# Reading an interface: a minibinder against RecX

The starting design is a 79-residue minibinder that rests its third helix and a loop against the regulatory protein RecX from Hymenobacteraceae. The target sequence may represent just one domain of that protein.

Target sequence: MFQPKKKKVYTKKEALPKIAAYCAYQERTQNEVRAKLLDYGLDLEEADELVILLTQEKLLDEERYAQSFVRGKYGLKRWGRRKIQMGLKAKGLSDYCIRKGLQEIDPDVYWENLLHLLEKKNKTEGERNPMARRQKIQYFLQSKGYELDLIQDAWRELGLG

Starting design: SSEEILQNVREIFRRAVAEARTNEELEAFFKEARDYLASKGVYPEFPPSDDLSLEENIASIERILTVVRINLTEFEEAQ

Predicted structure:
Amino acid sequence: MFQPKKKKVYTKKEALPKIAAYCAYQERTQNEVRAKLLDYGLDLEEADELVILLTQEKLLDEERYAQSFVRGKYGLKRWGRRKIQMGLKAKGLSDYCIRKGLQEIDPDVYWENLLHLLEKKNKTEGERNPMARRQKIQYFLQSKGYELDLIQDAWRELGLG
Amino acid sequence: SSEEILQNVREIFRRAVAEARTNEELEAFFKEARDYLASKGVYPEFPPSDDLSLEENIASIERILTVVRINLTEFEEAQ
Repeated sequence: MFQPKKKKVYTKKEALPKIAAYCAYQERTQNEVRAKLLDYGLDLEEADELVILLTQEKLLDEERYAQSFVRGKYGLKRWGRRKIQMGLKAKGLSDYCIRKGLQEIDPDVYWENLLHLLEKKNKTEGERNPMARRQKIQYFLQSKGYELDLIQDAWRELGLG
Repeated sequence: SSEEILQNVREIFRRAVAEARTNEELEAFFKEARDYLASKGVYPEFPPSDDLSLEENIASIERILTVVRINLTEFEEAQ
């Protein structure tokens, strides 16, 4: 008596409506979709065929993925551009898609985010030596992905020396 | 026919775009579409998006219509 397999293996036809729903639920990268299809039991050729189809159907769109990622990170997490770029590169996105995503950033909001983070860090930083204090605050803001020249401008804007 | 079913779902979503002012109202239209499709024996997955704004959920309608079309094609081929 044969026992059913622990993990189902789908044909390409069976996988299509499932992976379409997976893409509709949230933005996905090609790498995520390919991995899911392999988990469904498809081979590499079948997975690549479905990735092409999903892209043609606009269910999978890495430019749109990048735009959504940037909105979330710069808007909700107050990340700087360098950290956002590194995150998108780690997702396997092209330089083109990354540039399109970064266009979502409003420069005035970005500046206000930087000022907010600087003010908040300045209130909580306990270092008393002025040069060491500034270095610690700058390091924190650089770790959030902000450009050093903008950090220096923000420092002067807030009158911190 | 699959084309008629798709057009009826498209009309439900057209009314949703015109009339819904909250995510709760939009969800009522999504439920209407699911109920209609179920009456035709078709059960596509279109996920709820509680984490999205009204505007973002409206923008997702074209992806949902694509999922519906894919499910209708599979249903038609099974006939």

Every structure and every effect on binding described here is a computed estimate, presumably reasonable but never measured.

Along the binder's helix 3, Val67 sits against target Ala20, Ile70 against target Leu16 and Pro17, Thr66 against target Glu57 and Leu59, and Glu74 against target Lys13 and Pro17. Salt bridges border this packing, joining binder Arg63, Arg69 and Glu77 to target Glu27, Glu57 and Lys13, respectively. In the binder's loop, Glu45 meets target Ala21, and Pro47 lies on target Ala24 and Tyr25.

Each candidate is made from, and compared with, the current lead, meaning the best design so far. At first that is the starting design.

## R63H

In the R63H variant, predicted recognition of the target is poorer than in the current lead. Binder Arg63 pairs with target Glu27 and leans on Leu59, although it also lies near the like charge of target Arg64. Histidine is shorter and mostly neutral, so it probably cannot keep the salt bridge. The candidate has no reliable modelled placement, which leaves its new contacts unknown.

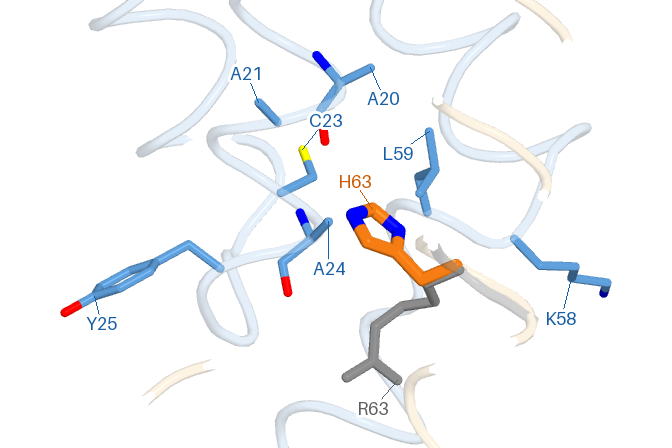
R63H overlaid on the earlier design's pose, with the old side chain in gray, the new one in orange, and target residues including Ala24 and Leu59 in blue. Dashes in these pictures mark polar contacts in a single prediction; the text goes by what most predictions agree on, which may be fewer bonds.

## T66R/E74L

The T66R/E74L variant is predicted to bind less avidly than the current lead. On helix 3, a long cation replaces the small threonine beside target Glu57 and Leu59, while a hydrocarbon replaces the acid beside target Lys13 and Pro17. The resulting complex is uncertain, and this pair alone cannot tell us which substitution is responsible.

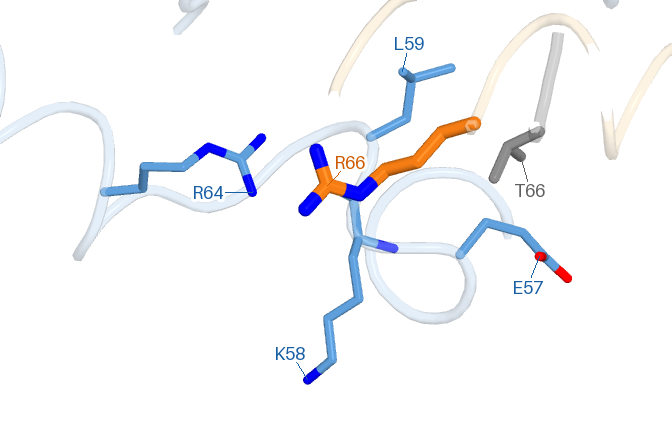
T66R with target Glu57, Lys58, Leu59 and Arg64.

## P47V/R63W

The P47V/R63W variant's modelled grip is looser than before. The binder's loop gives up the rigid proline that lies on target Ala24 and Tyr25, and helix 3 trades its charged partner for target Glu27 for a bulky, neutral ring. Either change could explain why no clear binding arrangement emerges.

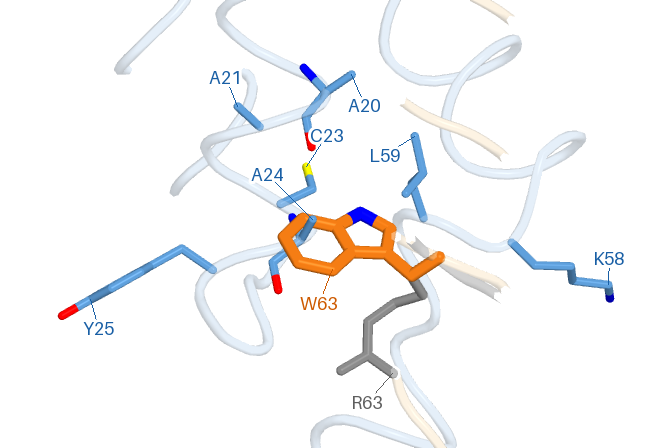
R63W overlaid on the earlier design's pose, with target residues including Ala24, Tyr25 and Leu59.

## V67I

For V67I, the computed effect on binding is unfavorable. Binder Val67 meets target Ala20 in the middle of the helical contact. Isoleucine adds only a methylene group, yet the binder can no longer be placed with confidence. A plausible reading is that the helices approach too closely over this alanine to admit anything larger.

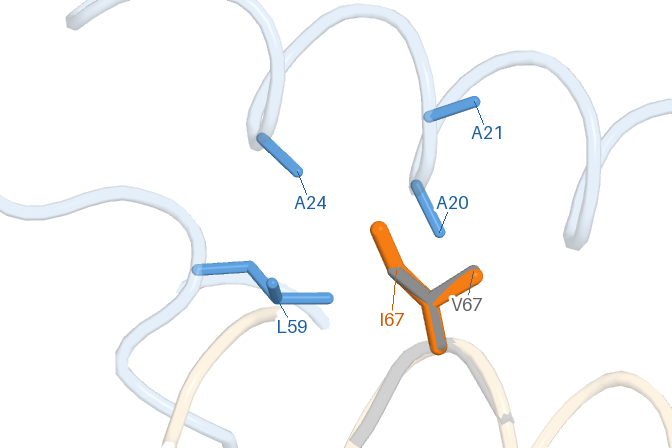
V67I with target Ala20, Ala21, Ala24 and Leu59.

## E45W

With E45W, recognition of the target is expected to be poorer than in the current lead. Binder Glu45 rests on target Ala21 without forming a salt bridge, so a hydrophobic replacement might seem a natural fit. The indole may be too large, or the loop may prefer an acid here. No dependable pose is available to distinguish these ideas.

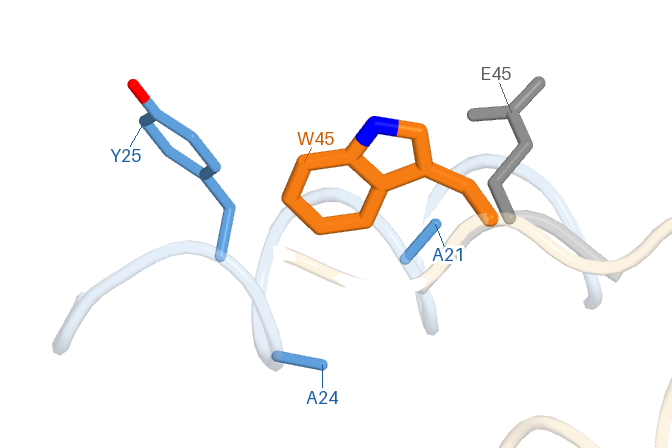
E45W with target Ala21, Ala24 and Tyr25.

## E77Q

The E77Q variant is predicted to bind about as well as the current lead, which stays in place. Near the end of helix 3, binder Glu77 forms a salt bridge with target Lys13, whereas the similarly sized but neutral glutamine only grazes it. The ion pair appears to contribute little, as is common where water competes for both charges.

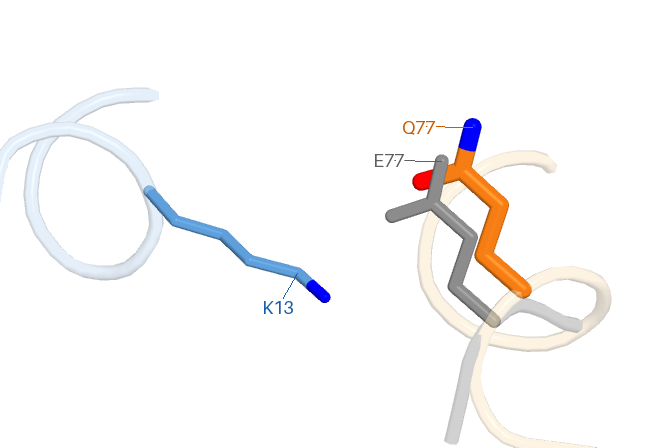
E77Q with target Lys13.

## E45P

The E45P variant's computed grip is looser than before, and its position on the target is unresolved. Proline replaces the binder glutamate beside target Ala21 and restricts the loop's backbone. Since tryptophan also fares worse, the common cause may be loss of the glutamate itself, though its modest contact does not explain why.

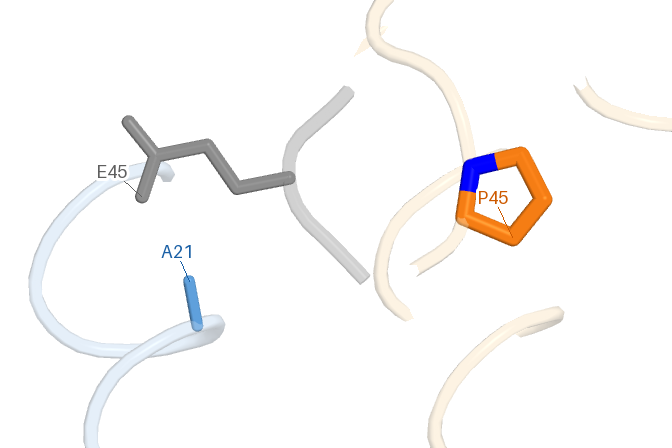
E45P overlaid on the earlier design's pose, with target Ala21.

## P48E/E77P

The predicted effect of P48E/E77P on binding is unfavorable. Binder Pro48 only brushes target Tyr25, and E77Q suggests that the bridge to target Lys13 is dispensable. Backbone effects are a reasonable suspicion, since proline could fray helix 3 and glutamate could loosen or repel part of the loop. Without a trustworthy complex or either substitution alone, the cause stays open.

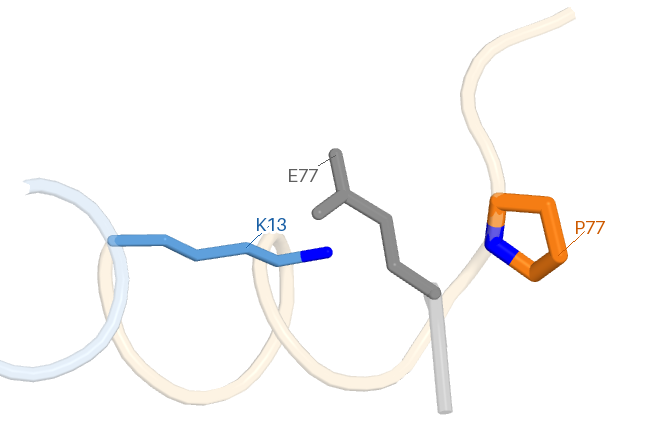
E77P with target Lys13.

## R69H

In the R69H variant, modelled recognition is poorer than in the current lead. Binder Arg69 extends from helix 3 to pair with target Glu57. Histidine has neither that reach nor a dependable positive charge, which may be why the candidate finds no convincing seat on the target.

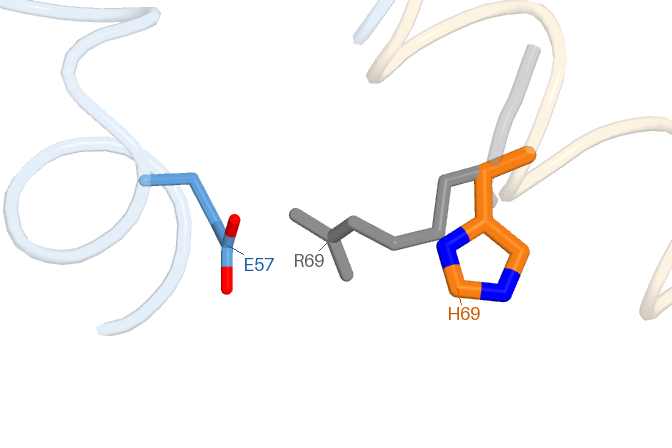
R69H with target Glu57.

## E45R/R63E

The E45R/R63E variant is expected to bind less avidly than the current lead. Both substitutions reverse a charge, in the loop beside target Ala21 and in helix 3 beside target Glu27. An acid at binder position 63 might suit target Arg64, but it would also face Glu27 with a like charge. The docking is uncertain, and the two effects cannot be separated.

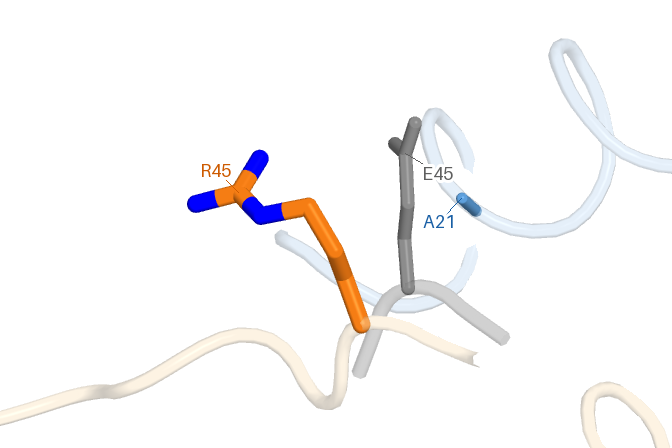
E45R overlaid on the earlier design's pose, with target Ala21.

## R63I

The R63I variant's predicted grip is looser than before. Isoleucine could in principle pack against target Leu59 and remove the repulsion from target Arg64, but no well-defined complex results. The binder arginine's bridge to target Glu27 seems to be worth more than either benefit.

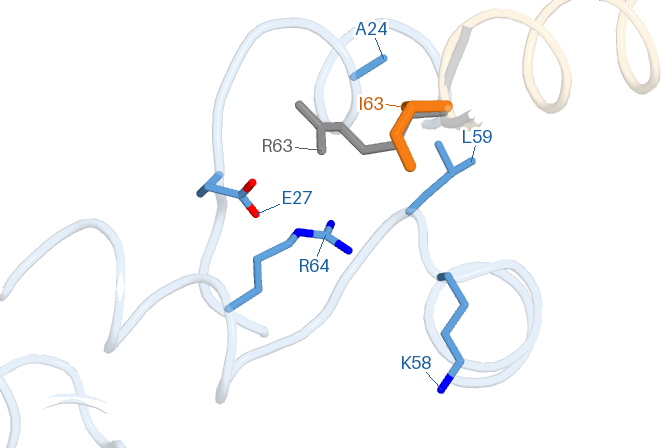
R63I overlaid on the earlier design's pose, with target residues including Glu27, Leu59 and Arg64.

## T66F

For T66F, the modelled effect on binding is unfavorable. Binder Thr66 fits against target Glu57 and Leu59, and a phenyl ring may crowd that space or shield the acid from water. Its actual contacts cannot be assigned, but crowding would also fit the earlier candidate containing T66R.

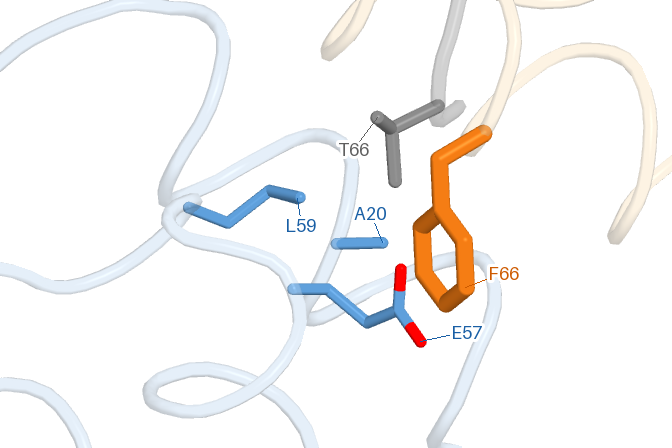
T66F with target Ala20, Glu57 and Leu59.

## P48V/D50P

In the P48V/D50P variant, predicted recognition is improved over the current lead. Binder position 48 loses its faint touch on target Tyr25, while Pro50 picks one up where aspartate had no lasting contact. The clearer change lies between them, as the unchanged binder Ser49 now packs against Tyr25.

Moving the proline along the loop probably reshapes the backbone and presents this neighbor to the aromatic ring. Neither substitution can be credited alone, and both are carried forward in the new lead.

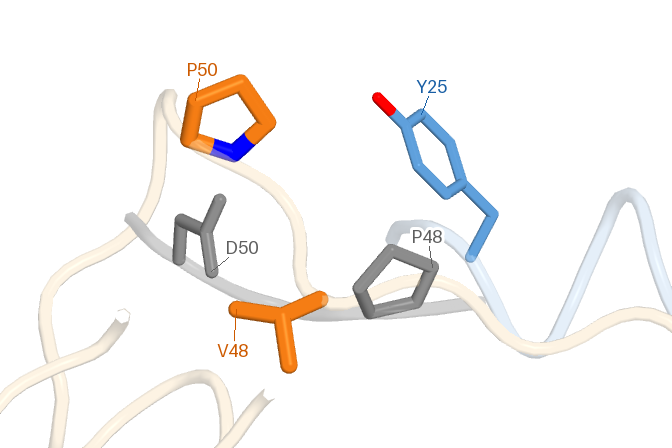
P48V/D50P with target Tyr25.

## R69M

The R69M variant is predicted to bind far less avidly than the current lead, and no reliable pose survives. Methionine keeps much of the binder arginine's length and flexibility but cannot form its salt bridge with target Glu57. Taken with R69H, this points to positive charge as the property that matters, and Arg69 stays.

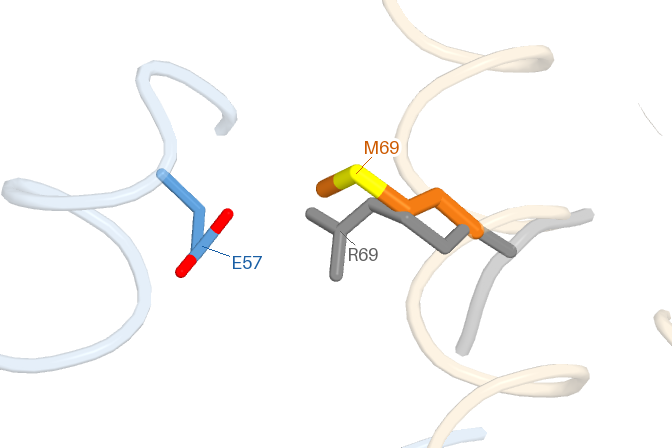
R69M with target Glu57.

## E74L

The E74L variant's modelled grip is far tighter than before. In the current lead, binder Glu74 hardly reaches target Lys13, whereas leucine packs against both Lys13 and Pro17. Lysine's charged tip sits on a hydrocarbon stem, and that stem and the proline ring plausibly make a good nonpolar surface for leucine. Elsewhere, binder Arg63 gains a hydrogen bond to the backbone of target Ala24, and binder Ile70 loses contact with target Pro17.

E74L joins the lead. Its result here casts suspicion on T66R in the earlier pair, although the loop has also changed since then.

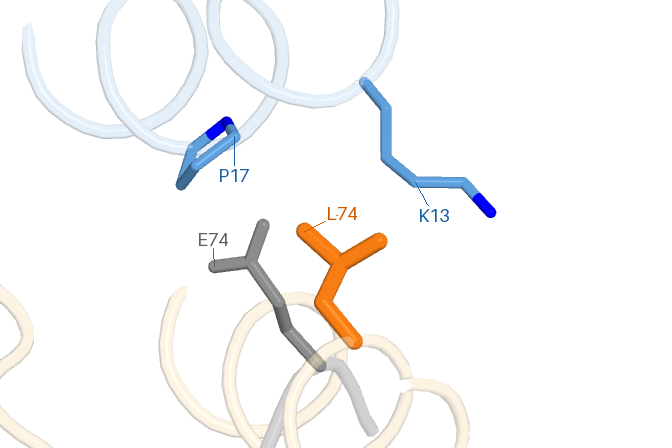
E74L with target Lys13 and Pro17.

## S49N

The computed effect of S49N on binding is favorable. Binder Ser49 simply rests against target Tyr25. Asparagine keeps that packing and adds hydrogen bonds to the Tyr25 backbone and to target Gln26, while binder Leu52 also settles against Gln26. The longer side chain ends in an amide that can both donate and accept hydrogen bonds, which likely suits the polar groups exposed where the target's helix turns into a loop. S49N is carried forward.

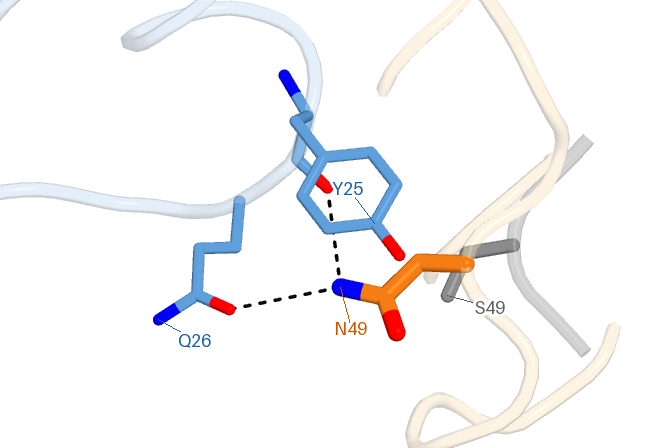
S49N with target Tyr25 and Gln26.

## L52F/R63I

In the L52F/R63I variant, predicted recognition is far poorer than in the current lead. Phenylalanine enlarges the binder's loop residue beside target Gln26. Isoleucine removes an arginine that by now hydrogen-bonds to the backbone of target Cys23, packs against Ala24 and Leu59, and pairs with Glu27. The candidate cannot be confidently positioned. R63I is a likely contributor given its earlier result alone, but L52F may add to the loss, and neither is kept.

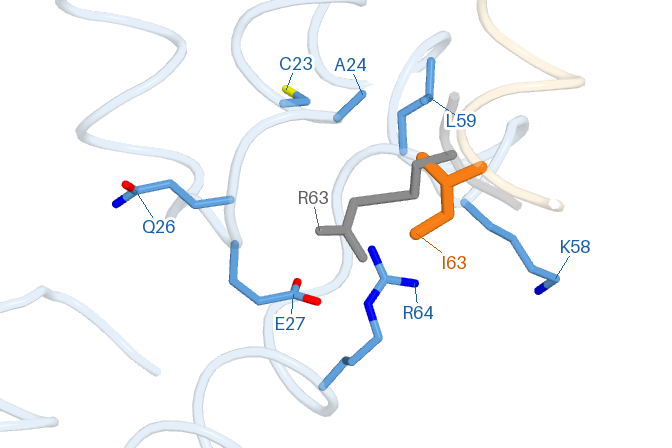
R63I with target residues including Cys23, Ala24, Glu27 and Leu59.

## The design with P48V/S49N/D50P/E74L

The best design of the series carries P48V/S49N/D50P/E74L. It is predicted to bind far better than the start, and its interface is modelled with confidence.

Final sequence: SSEEILQNVREIFRRAVAEARTNEELEAFFKEARDYLASKGVYPEFPVNPDLSLEENIASIERILTVVRINLTLFEEAQ

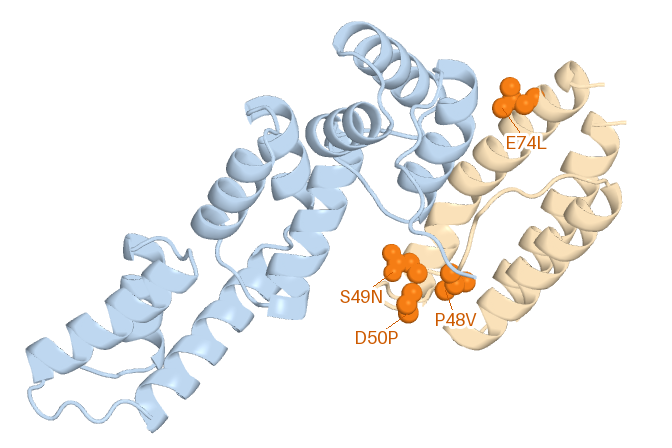
The whole final complex, with the target in pale blue, the binder in pale orange, and the P48V/S49N/D50P/E74L side chains as orange spheres.

## What this target wants from a binder

The predictions favor a helix with a closely fitted, largely nonpolar face bordered by arginines. Binder Arg63 serves target Glu27 and the nearby backbone, and binder Arg69 serves target Glu57. Compact side chains suit binder positions 66 and 67, against target Leu59 and Ala20. Farther along, binder Ile70 covers target Leu16, and leucine is strongly preferred to glutamate at binder position 74, over target Lys13 and Pro17. The charge on binder Glu77 appears optional.

In the binder's loop, the predictions favor Pro47 against target Tyr25, an asparagine at position 49 that hydrogen-bonds to target Tyr25 and Gln26, and Leu52 beside Gln26. Binder Val48 and Pro50 seem to help together by shaping this stretch.

They argue against replacing either arginine, adding bulk at binder positions 66 or 67, or putting tryptophan or proline in place of binder Glu45, even though that residue is not among the final design's main contacts.